Q: A surface of strands and loops, where glycines leave the backbone exposed among greasy and acidic side chains, asks a binder to supply hydrogen bonds and nonpolar contact side by side. How does a nanobody approach such a site on F0F1 ATP synthase subunit epsilon from Lentisphaerota?

The target sequence, possibly a single domain of the protein: MTFPFRILTPGGTIVGGDVTHVQVRTQVGSLGVMARHAPMVAACPAGLVRIQQEGGWVAFKTDDAVLTTDGTQATLLTAHAQYAGSHDGITP

The starting nanobody: QVQLQESGGGLVQAGSSLRLACAATGSFSSILAMGWYRQAPGKQRGMVAIIRDDGSINYADSVKGRFTISRDNAKNTVYLQMNSLKPEDTATYYCHAYVFIRRGRDQYLKIYWGQGTQVTVSS

Backbone model:
């Protein structure tokens, strides 16, 4: 099952389309978001955000961010995000 | 838009080799990953080999040691060298690409599929 994901920055938006998994780091450890996740807001220190789509994982390096989900989509808000490569399902 | 054009399929005897190629053309800002999936009749489409922009490669266990994926970045083309072909390798092989498309200040992650090329391996 997939859900829409995007990274919003003042300089523009990265539209992830339909993703299966988003993985971020929070103050208390790694957090994975999948479809129909309960609504939540999480603070994410600067680091890697990993998203999974058909074709594997991709990563973005972000500044401090806020991840939100309403159970139907997820959004990461940050001042800066940069593509950081693709990875073979390696967890942070 | 992005188009993927496969070539190199065909009918061969078991133990033979084939080389598939897939070229990506069209409007994209970068290719994040390219590779090959295959589907035999009555089966789900499955990954065969993927090469990513950082050079990392994944193979399905069933093809490790026999298939080799490579890339020519100047031509946006990936190749699949298929050695020691077996009847169970018979399938339609689909090129797959994971790309960014830039539209103004936004970047879109898109997945594209080729039309497929038939590989048939007779005993």
């Amino acid at each position: 099952m997939t859900f829409p994901f995007r990274i919003l920055t003042p300089g523009g938006t990265i539209v992830g389309g339909d993703v299966t998994h988003v993985q971020v780091r929070t103050q208390v450890g790694s957090l994975g978001v999948m479809a129909r996740h309960a609504p939540m807001v999480a603070a994410c220190p600067a680091g890697l955000v990993r998203i999974q789509q058909e074709g594997g994982w991709v990563a973005f390096k972000t500044d401090d961010a806020v991840l939100t989900t309403d159970g139907t989509q997820a959004t990461l808000l940050t001042a800066h995000a940069q593509y950081a490569g693709s990875h073979d399902g390696i967890t942070p | 838009q992005v188009q993927l054009q496969e070539s190199g399929g065909g009918l061969v005897q078991a133990g033979s080799s084939l080389r598939l190629a897939c070229a990506a053309t069209g409007s994209f800002s970068s290719i994040l990953a390219m590779g090959w999936y295959r589907q035999a009749p009555g089966k789900q489409r499955g990954m065969v080999a993927i090469i990513r922009d950082d050079g990392s490669i994944n193979y399905a266990d069933s093809v490790k040691g026999r298939f080799t994926i490579s890339r020519d970045n100047a031509k946006n083309t990936v190749y699949l060298q298929m050695n020691s072909l077996k009847p169970e390798d018979t399938a339609t092989y689909y090129c797959h690409a994971y790309v960014f498309i830039r539209r103004g200040r936004d970047q879109y992650l898109k997945i594209y599929w080729g039309q497929g090329t038939q590989v048939t391996v007779s005993s």

A: Its CDR3 loop pairs backbone to backbone with the target strand carrying Thr13 and Val15, while CDR1 and CDR2 meet the target around Tyr83 and Asp88. Numbering runs sequentially along each chain, with no antibody scheme. All structures and binding effects here are predicted by computation, not measured in a laboratory. Each variant is built from the best design so far, the working design, and compared with it.

Q: What does changing the binder's aspartate 106 to asparagine, in CDR3, do?

A: Predicted binding is essentially unchanged. Asp106 hydrogen-bonds to the backbone of target Thr13 and rests against that residue. Asparagine keeps the bond, though not the packing, so the negative charge seems dispensable. The working design retains aspartate.

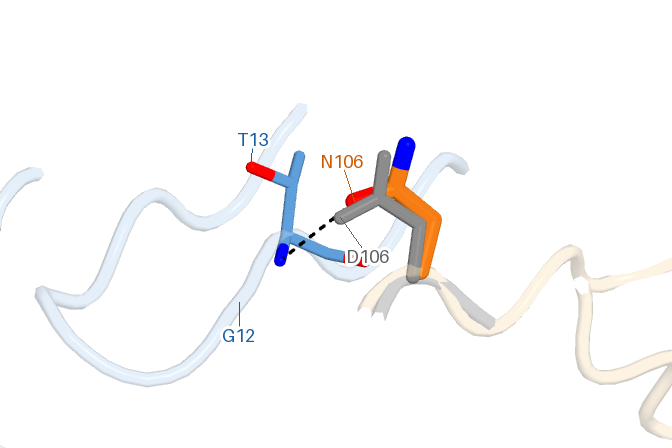
Aspartate 106 to asparagine beside target Gly12 and Thr13, with the old side chain gray, the new one orange and target residues blue. The close-ups each come from a single predicted structure, whose polar contacts are dashed; the text follows the consensus of the predictions, so the two can differ.

Q: How about asparagine 58 to arginine, in CDR2?

A: Computed binding stays about level. Asn58 only grazes target Asp88, whereas arginine forms a salt bridge with it, and binder Tyr37 gains a hydrogen bond to the backbone of target Gly55. These additions bring no clear benefit, perhaps because an exposed ion pair must compete with water. Asn58 stays.

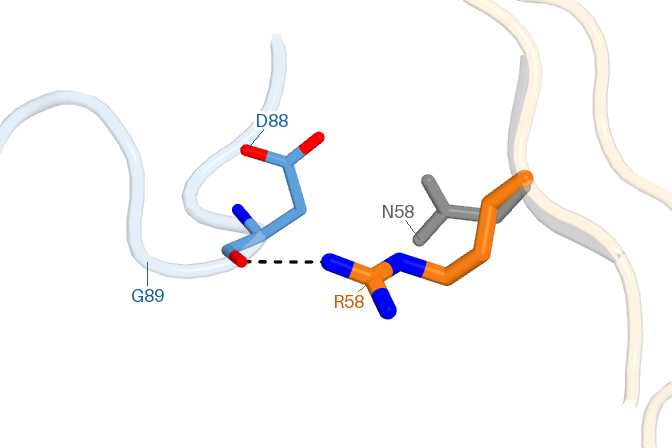
Asparagine 58 to arginine near target Asp88 and Gly89, with the old binder overlaid on the new pose.

Q: And leucine 109 to valine, in CDR3?

A: This substitution is predicted to impair binding. Leu109 pairs its backbone with target Val15 and lies against Gly16. The variant yields no reliable pose, so any reason is an inference: valine is shorter and branches closer to the backbone, and may fit this spot less well. Leucine is kept.

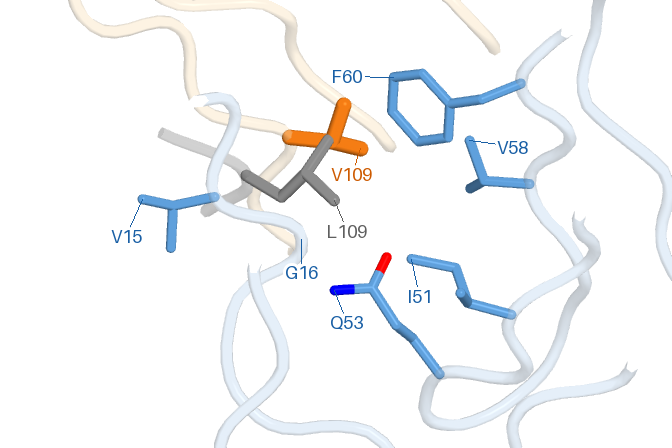
Leucine 109 to valine among target Val15, Gly16, Ile51, Gln53, Val58 and Phe60.

Q: What happens with leucine 32 to histidine in CDR1, together with aspartate 106 to leucine?

A: The pair is inferior by the score. In the working design, Leu32 leans on target Tyr83 and Asp106 bonds to the backbone of target Thr13. The variant cannot be placed on the target with confidence, and neither substitution can be blamed separately from this result. Both are dropped.

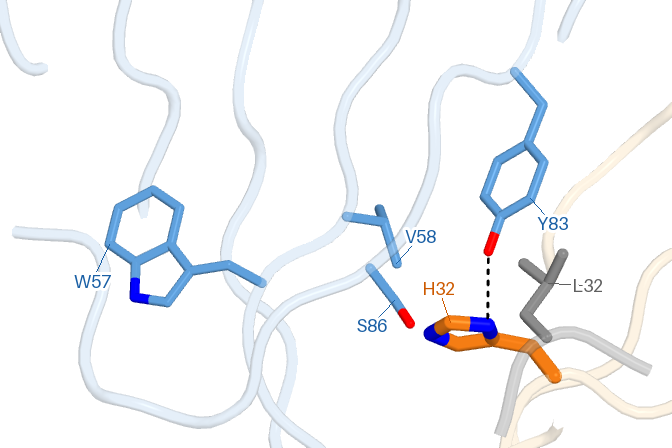
Leucine 32 to histidine near target Trp57, Val58, Tyr83 and Ser86.

Q: What about leucine 32 to lysine alone?

A: Computed binding goes down. Again there is no dependable pose to inspect. Leucine offers the ring of target Tyr83 a compact nonpolar surface, which a flexible, charged lysine probably replaces poorly. Leu32 remains.

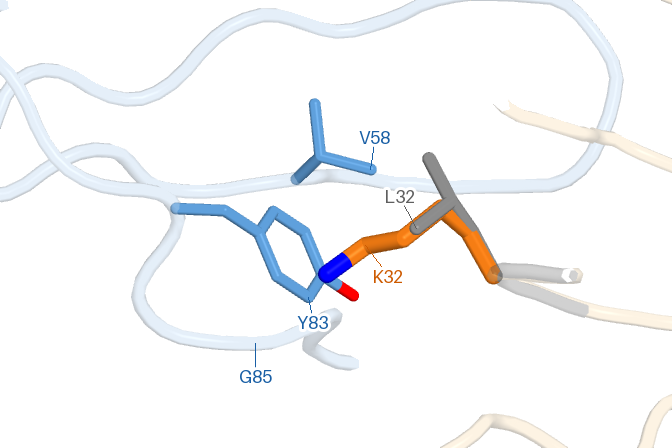
Leucine 32 to lysine near target Val58, Tyr83 and Gly85, with the variant superimposed on the earlier design's pose.

Q: How does tyrosine 108 to phenylalanine, in CDR3, fare?

A: It makes no real difference to predicted binding. Both rings sit against target Val15, which suggests that the hydroxyl contributes little. The working design keeps tyrosine.

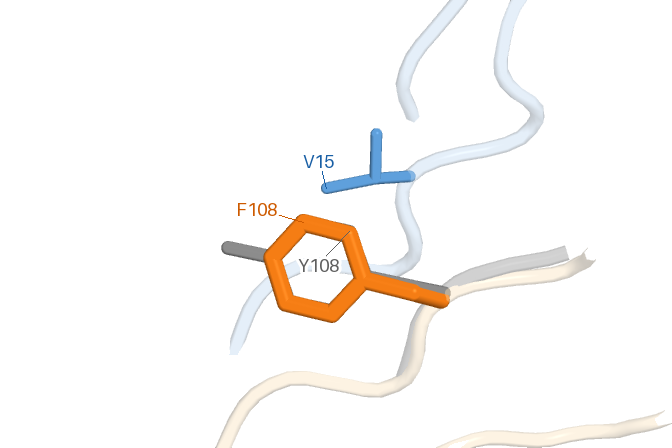
Tyrosine 108 to phenylalanine beside target Val15.

Q: And tyrosine 108 to asparagine?

A: The modelled interaction gets weaker, and the substitution is set aside. The ring that covers target Val15 is gone, and the binder's placement becomes uncertain. Since phenylalanine is tolerated, the likely need is a broad nonpolar face, which a small amide lacks.

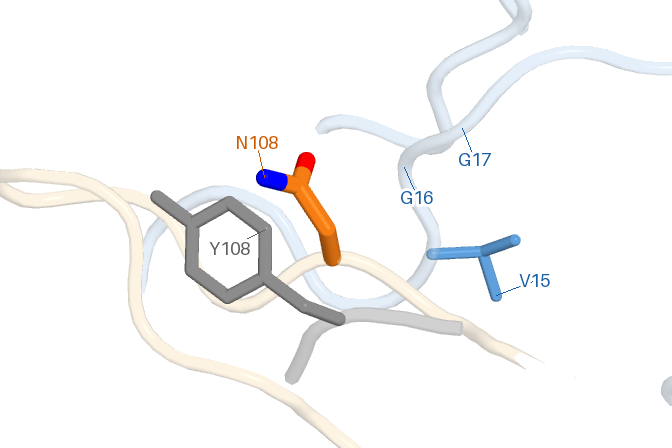
Tyrosine 108 to asparagine beside target Val15, Gly16 and Gly17.

Q: What comes of tyrosine 98 to arginine, also in CDR3?

A: Predicted binding is greatly improved. Tyr98 hydrogen-bonds to target Gln53 and packs against Gln53 and Val58. Arginine preserves that bond and the Val58 contact, and also reaches target Asp88, touching it and forming a salt bridge. Binder Ala33 and Ile50 now meet Asp88 too, and binder Met47 meets target Gly89. A long, positive hydrogen-bond donor plausibly suits this polar, acidic region and lets neighbouring residues settle closer. This variant becomes the working design.

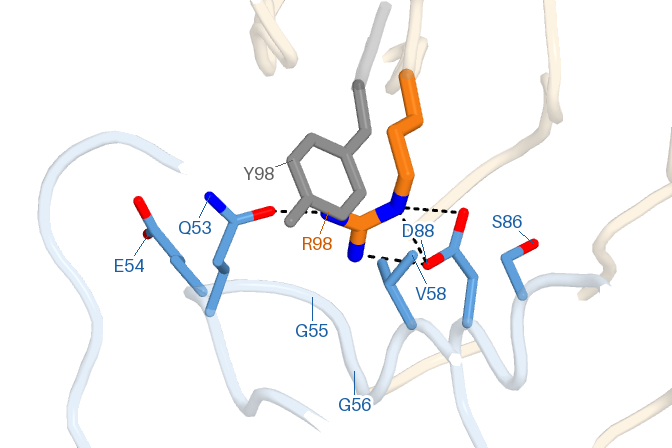
Tyrosine 98 to arginine, with target residues including Gln53, Glu54, Val58 and Asp88.

Q: What does arginine 52 to isoleucine do in CDR2?

A: Computed binding goes up. At this stage Arg52 hydrogen-bonds to the backbone of target Asp88; isoleucine instead nestles against Ser86, His87 and Asp88. Binder Asn58 takes up a bond to the Asp88 backbone, and binder Leu109 gains backbone hydrogen bonds with target Gly17 and Gln53, although Arg98 stops packing on Asp88. The compact side chain may allow a better overall seating, including longer strand pairing. Ile52 is carried forward.

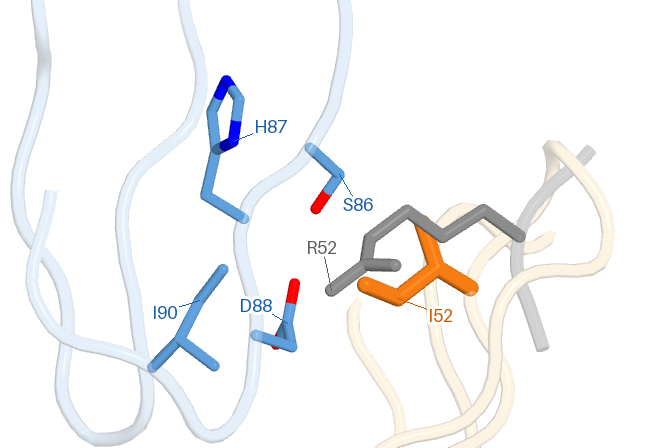
Arginine 52 to isoleucine beside target Ser86, His87, Asp88 and Ile90.

Q: What about isoleucine 50 to serine in CDR2, combined with glutamine 107 to isoleucine in CDR3?

A: The modelled interaction gets stronger. Ile50 merely presses on target Asp88, while serine hydrogen-bonds to it, a natural role for a hydroxyl beside an acid. Position 107 keeps its backbone pairing with target Thr13 and Val15, and isoleucine generally favors strand geometry. Binder Arg98 adds a bond to the backbone of target Gly56, while Ala33 and Ile52 lose contact with target Asp88, and Met47 with Gly89. The credit cannot be divided, and both substitutions enter the working design.

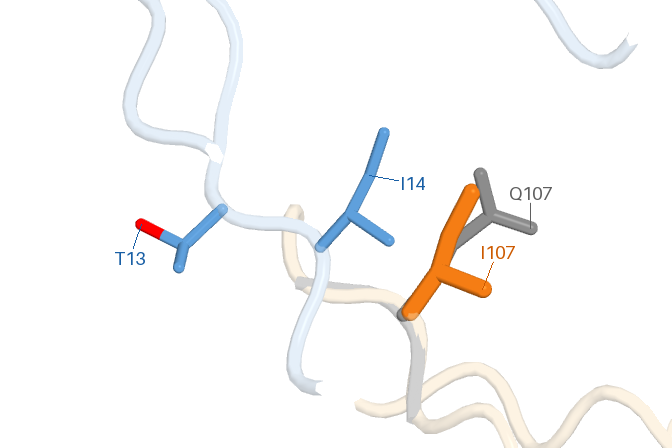
Glutamine 107 to isoleucine beside target Thr13 and Ile14.

Q: How does aspartate 106 to leucine do by itself?

A: Predicted binding is reduced. Leucine still touches target Thr13 but cannot hydrogen-bond to its backbone. New packing by binder Met47, Ser50 and Ile52 around target Asp88 and Gly89 does not compensate. A bulky nonpolar group may sit poorly beside exposed backbone, so Asp106 stays.

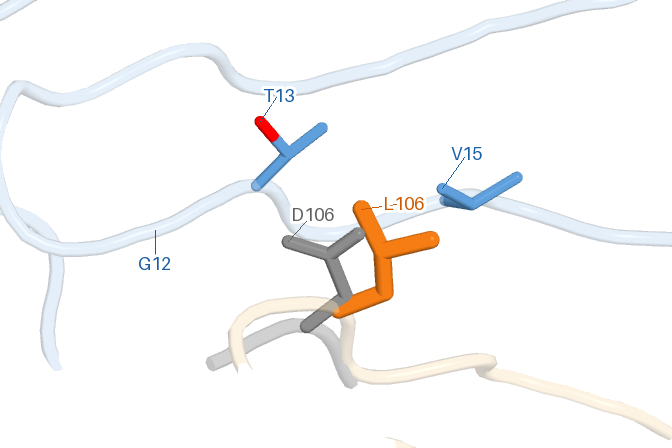
Aspartate 106 to leucine near target Gly12, Thr13 and Val15.

Q: And serine 50 to threonine with asparagine 58 to phenylalanine?

A: This variant is inferior by the score. Ser50 and Asn58 each hydrogen-bond to target Asp88. Threonine only packs against it, and phenylalanine lies on target His87. Depriving the acid of these polar partners is a plausible cause, though the two effects cannot be separated. Neither substitution is adopted.

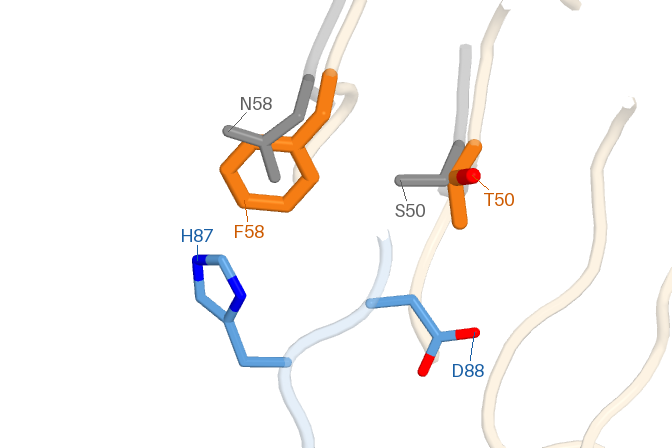
Serine 50 to threonine and asparagine 58 to phenylalanine beside target His87 and Asp88.

Q: What follows from arginine 105 to lysine, in CDR3?

A: The modelled interaction holds about steady. Arg105 hydrogen-bonds to the backbone of target Pro10 and Gly11; lysine gives up those bonds but still lies against Gly11. They apparently add little, and arginine is left in place.

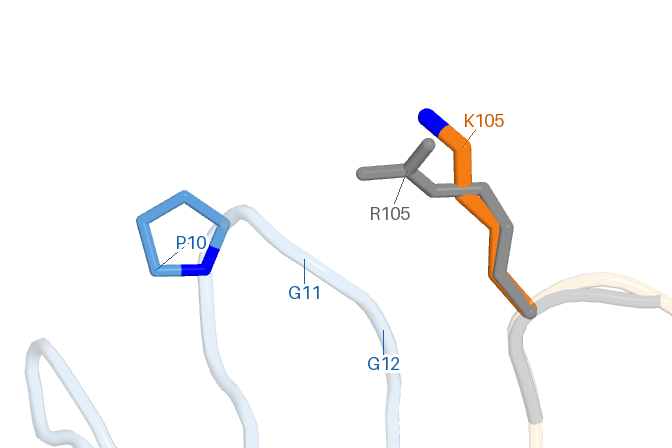
Arginine 105 to lysine near target Pro10, Gly11 and Gly12.

Q: What about aspartate 106 to proline?

A: Predicted binding is about the same. Proline loses the hydrogen bond and hardly reaches target Thr13, and binder Arg105 no longer packs on target Gly11. Losing that bond therefore cannot by itself explain the leucine result. Proline might compensate by stiffening the loop, but the contacts do not settle this. The working design keeps Asp106.

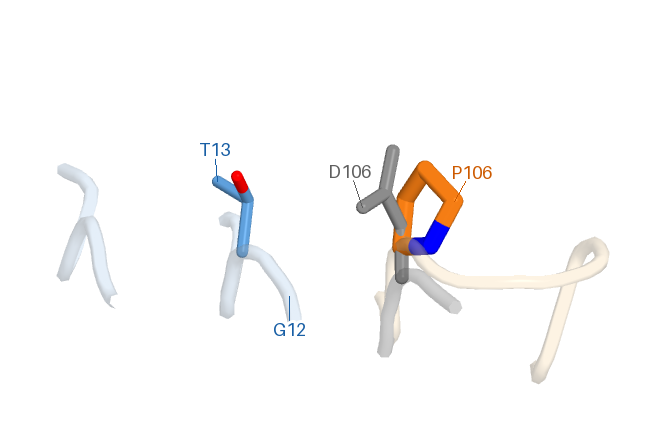
Aspartate 106 to proline beside target Gly12 and Thr13.

Q: How does leucine 32 to glutamine turn out?

A: Computed binding goes down sharply. Glutamine keeps the contact with target Tyr83 and even adds a hydrogen bond to it. Elsewhere, however, binder Leu109 loses its backbone pairing with target Gly17 and its contact with Ile51, and binder Ile111 parts from target Asp18. As with lysine, a polar group seems ill suited here, and it may shift how the whole binder sits. Leucine stays.

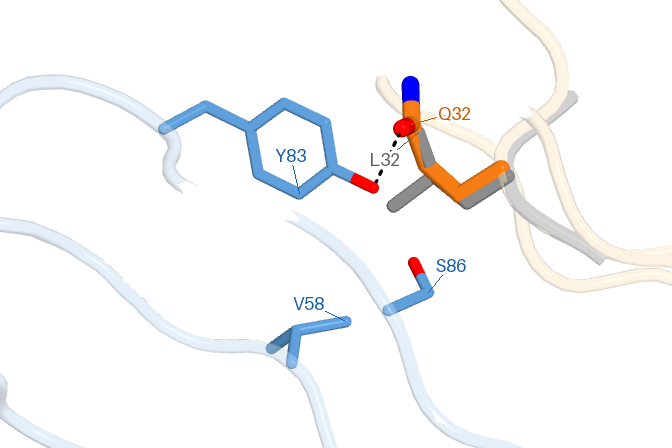
Leucine 32 to glutamine near target Val58, Tyr83 and Ser86.

Q: And arginine 98 to tyrosine with isoleucine 111 to phenylalanine, both in CDR3?

A: Together they are predicted to impair binding severely. In the working design, Arg98 hydrogen-bonds to target Gln53 and the backbone of Glu54 and Gly56, while Ile111 rests against target Asp18, Gln53 and Glu54. No trustworthy pose emerges for the variant. The loss fits arginine's earlier advantage over tyrosine, but the larger phenylalanine may contribute too. Both are discarded.

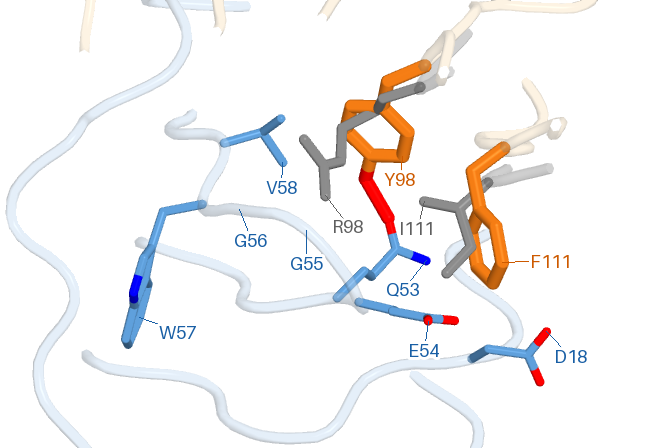
Arginine 98 to tyrosine and isoleucine 111 to phenylalanine, with target Asp18 and the stretch from Gln53 to Val58.

Q: Which design is best overall?

A: The one combining tyrosine 98 to arginine, arginine 52 to isoleucine, isoleucine 50 to serine and glutamine 107 to isoleucine. Its predicted binding is far better than the starting design's, and its interface is modelled with confidence.

Its sequence: QVQLQESGGGLVQAGSSLRLACAATGSFSSILAMGWYRQAPGKQRGMVASIIDDGSINYADSVKGRFTISRDNAKNTVYLQMNSLKPEDTATYYCHARVFIRRGRDIYLKIYWGQGTQVTVSS

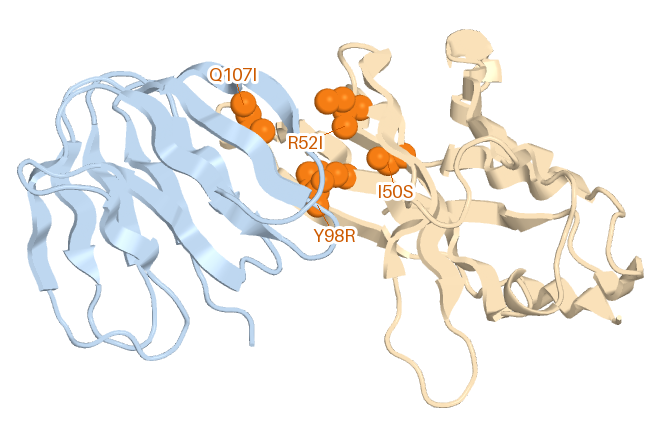
The whole final complex, with the target pale blue, the binder pale orange and side chains that differ from the start as orange spheres.

Q: What does this target want from a binder?

A: The predictions favor a CDR3 strand whose positions 107 and 109 pair with the backbone of target Thr13, Val15 and Gly17, with an aromatic ring at 108 over Val15 and leucine at 109 against Ile51, Gln53 and Val58. Arginine at 98 gives the clearest gain; in the final model its partners are target Gln53 and the backbone of Glu54 and Gly56, rather than Asp88.

Around target Tyr83, they favor leucine at binder position 32, accompanied by Phe100 and Asp53, neither of which is varied. Isoleucine suits position 52 beside target Ser86, and small hydrogen-bond donors at 50 and 58 appear to suit target Asp88. Positions 105 and 106 are more forgiving.

The predictions argue against polar or charged side chains at 32, asparagine at 108, valine at 109, leucine at 106, and stripping Asp88 of its hydrogen-bond partners. An added salt bridge or hydrogen bond seems worthwhile only when it suits the fit of the whole interface.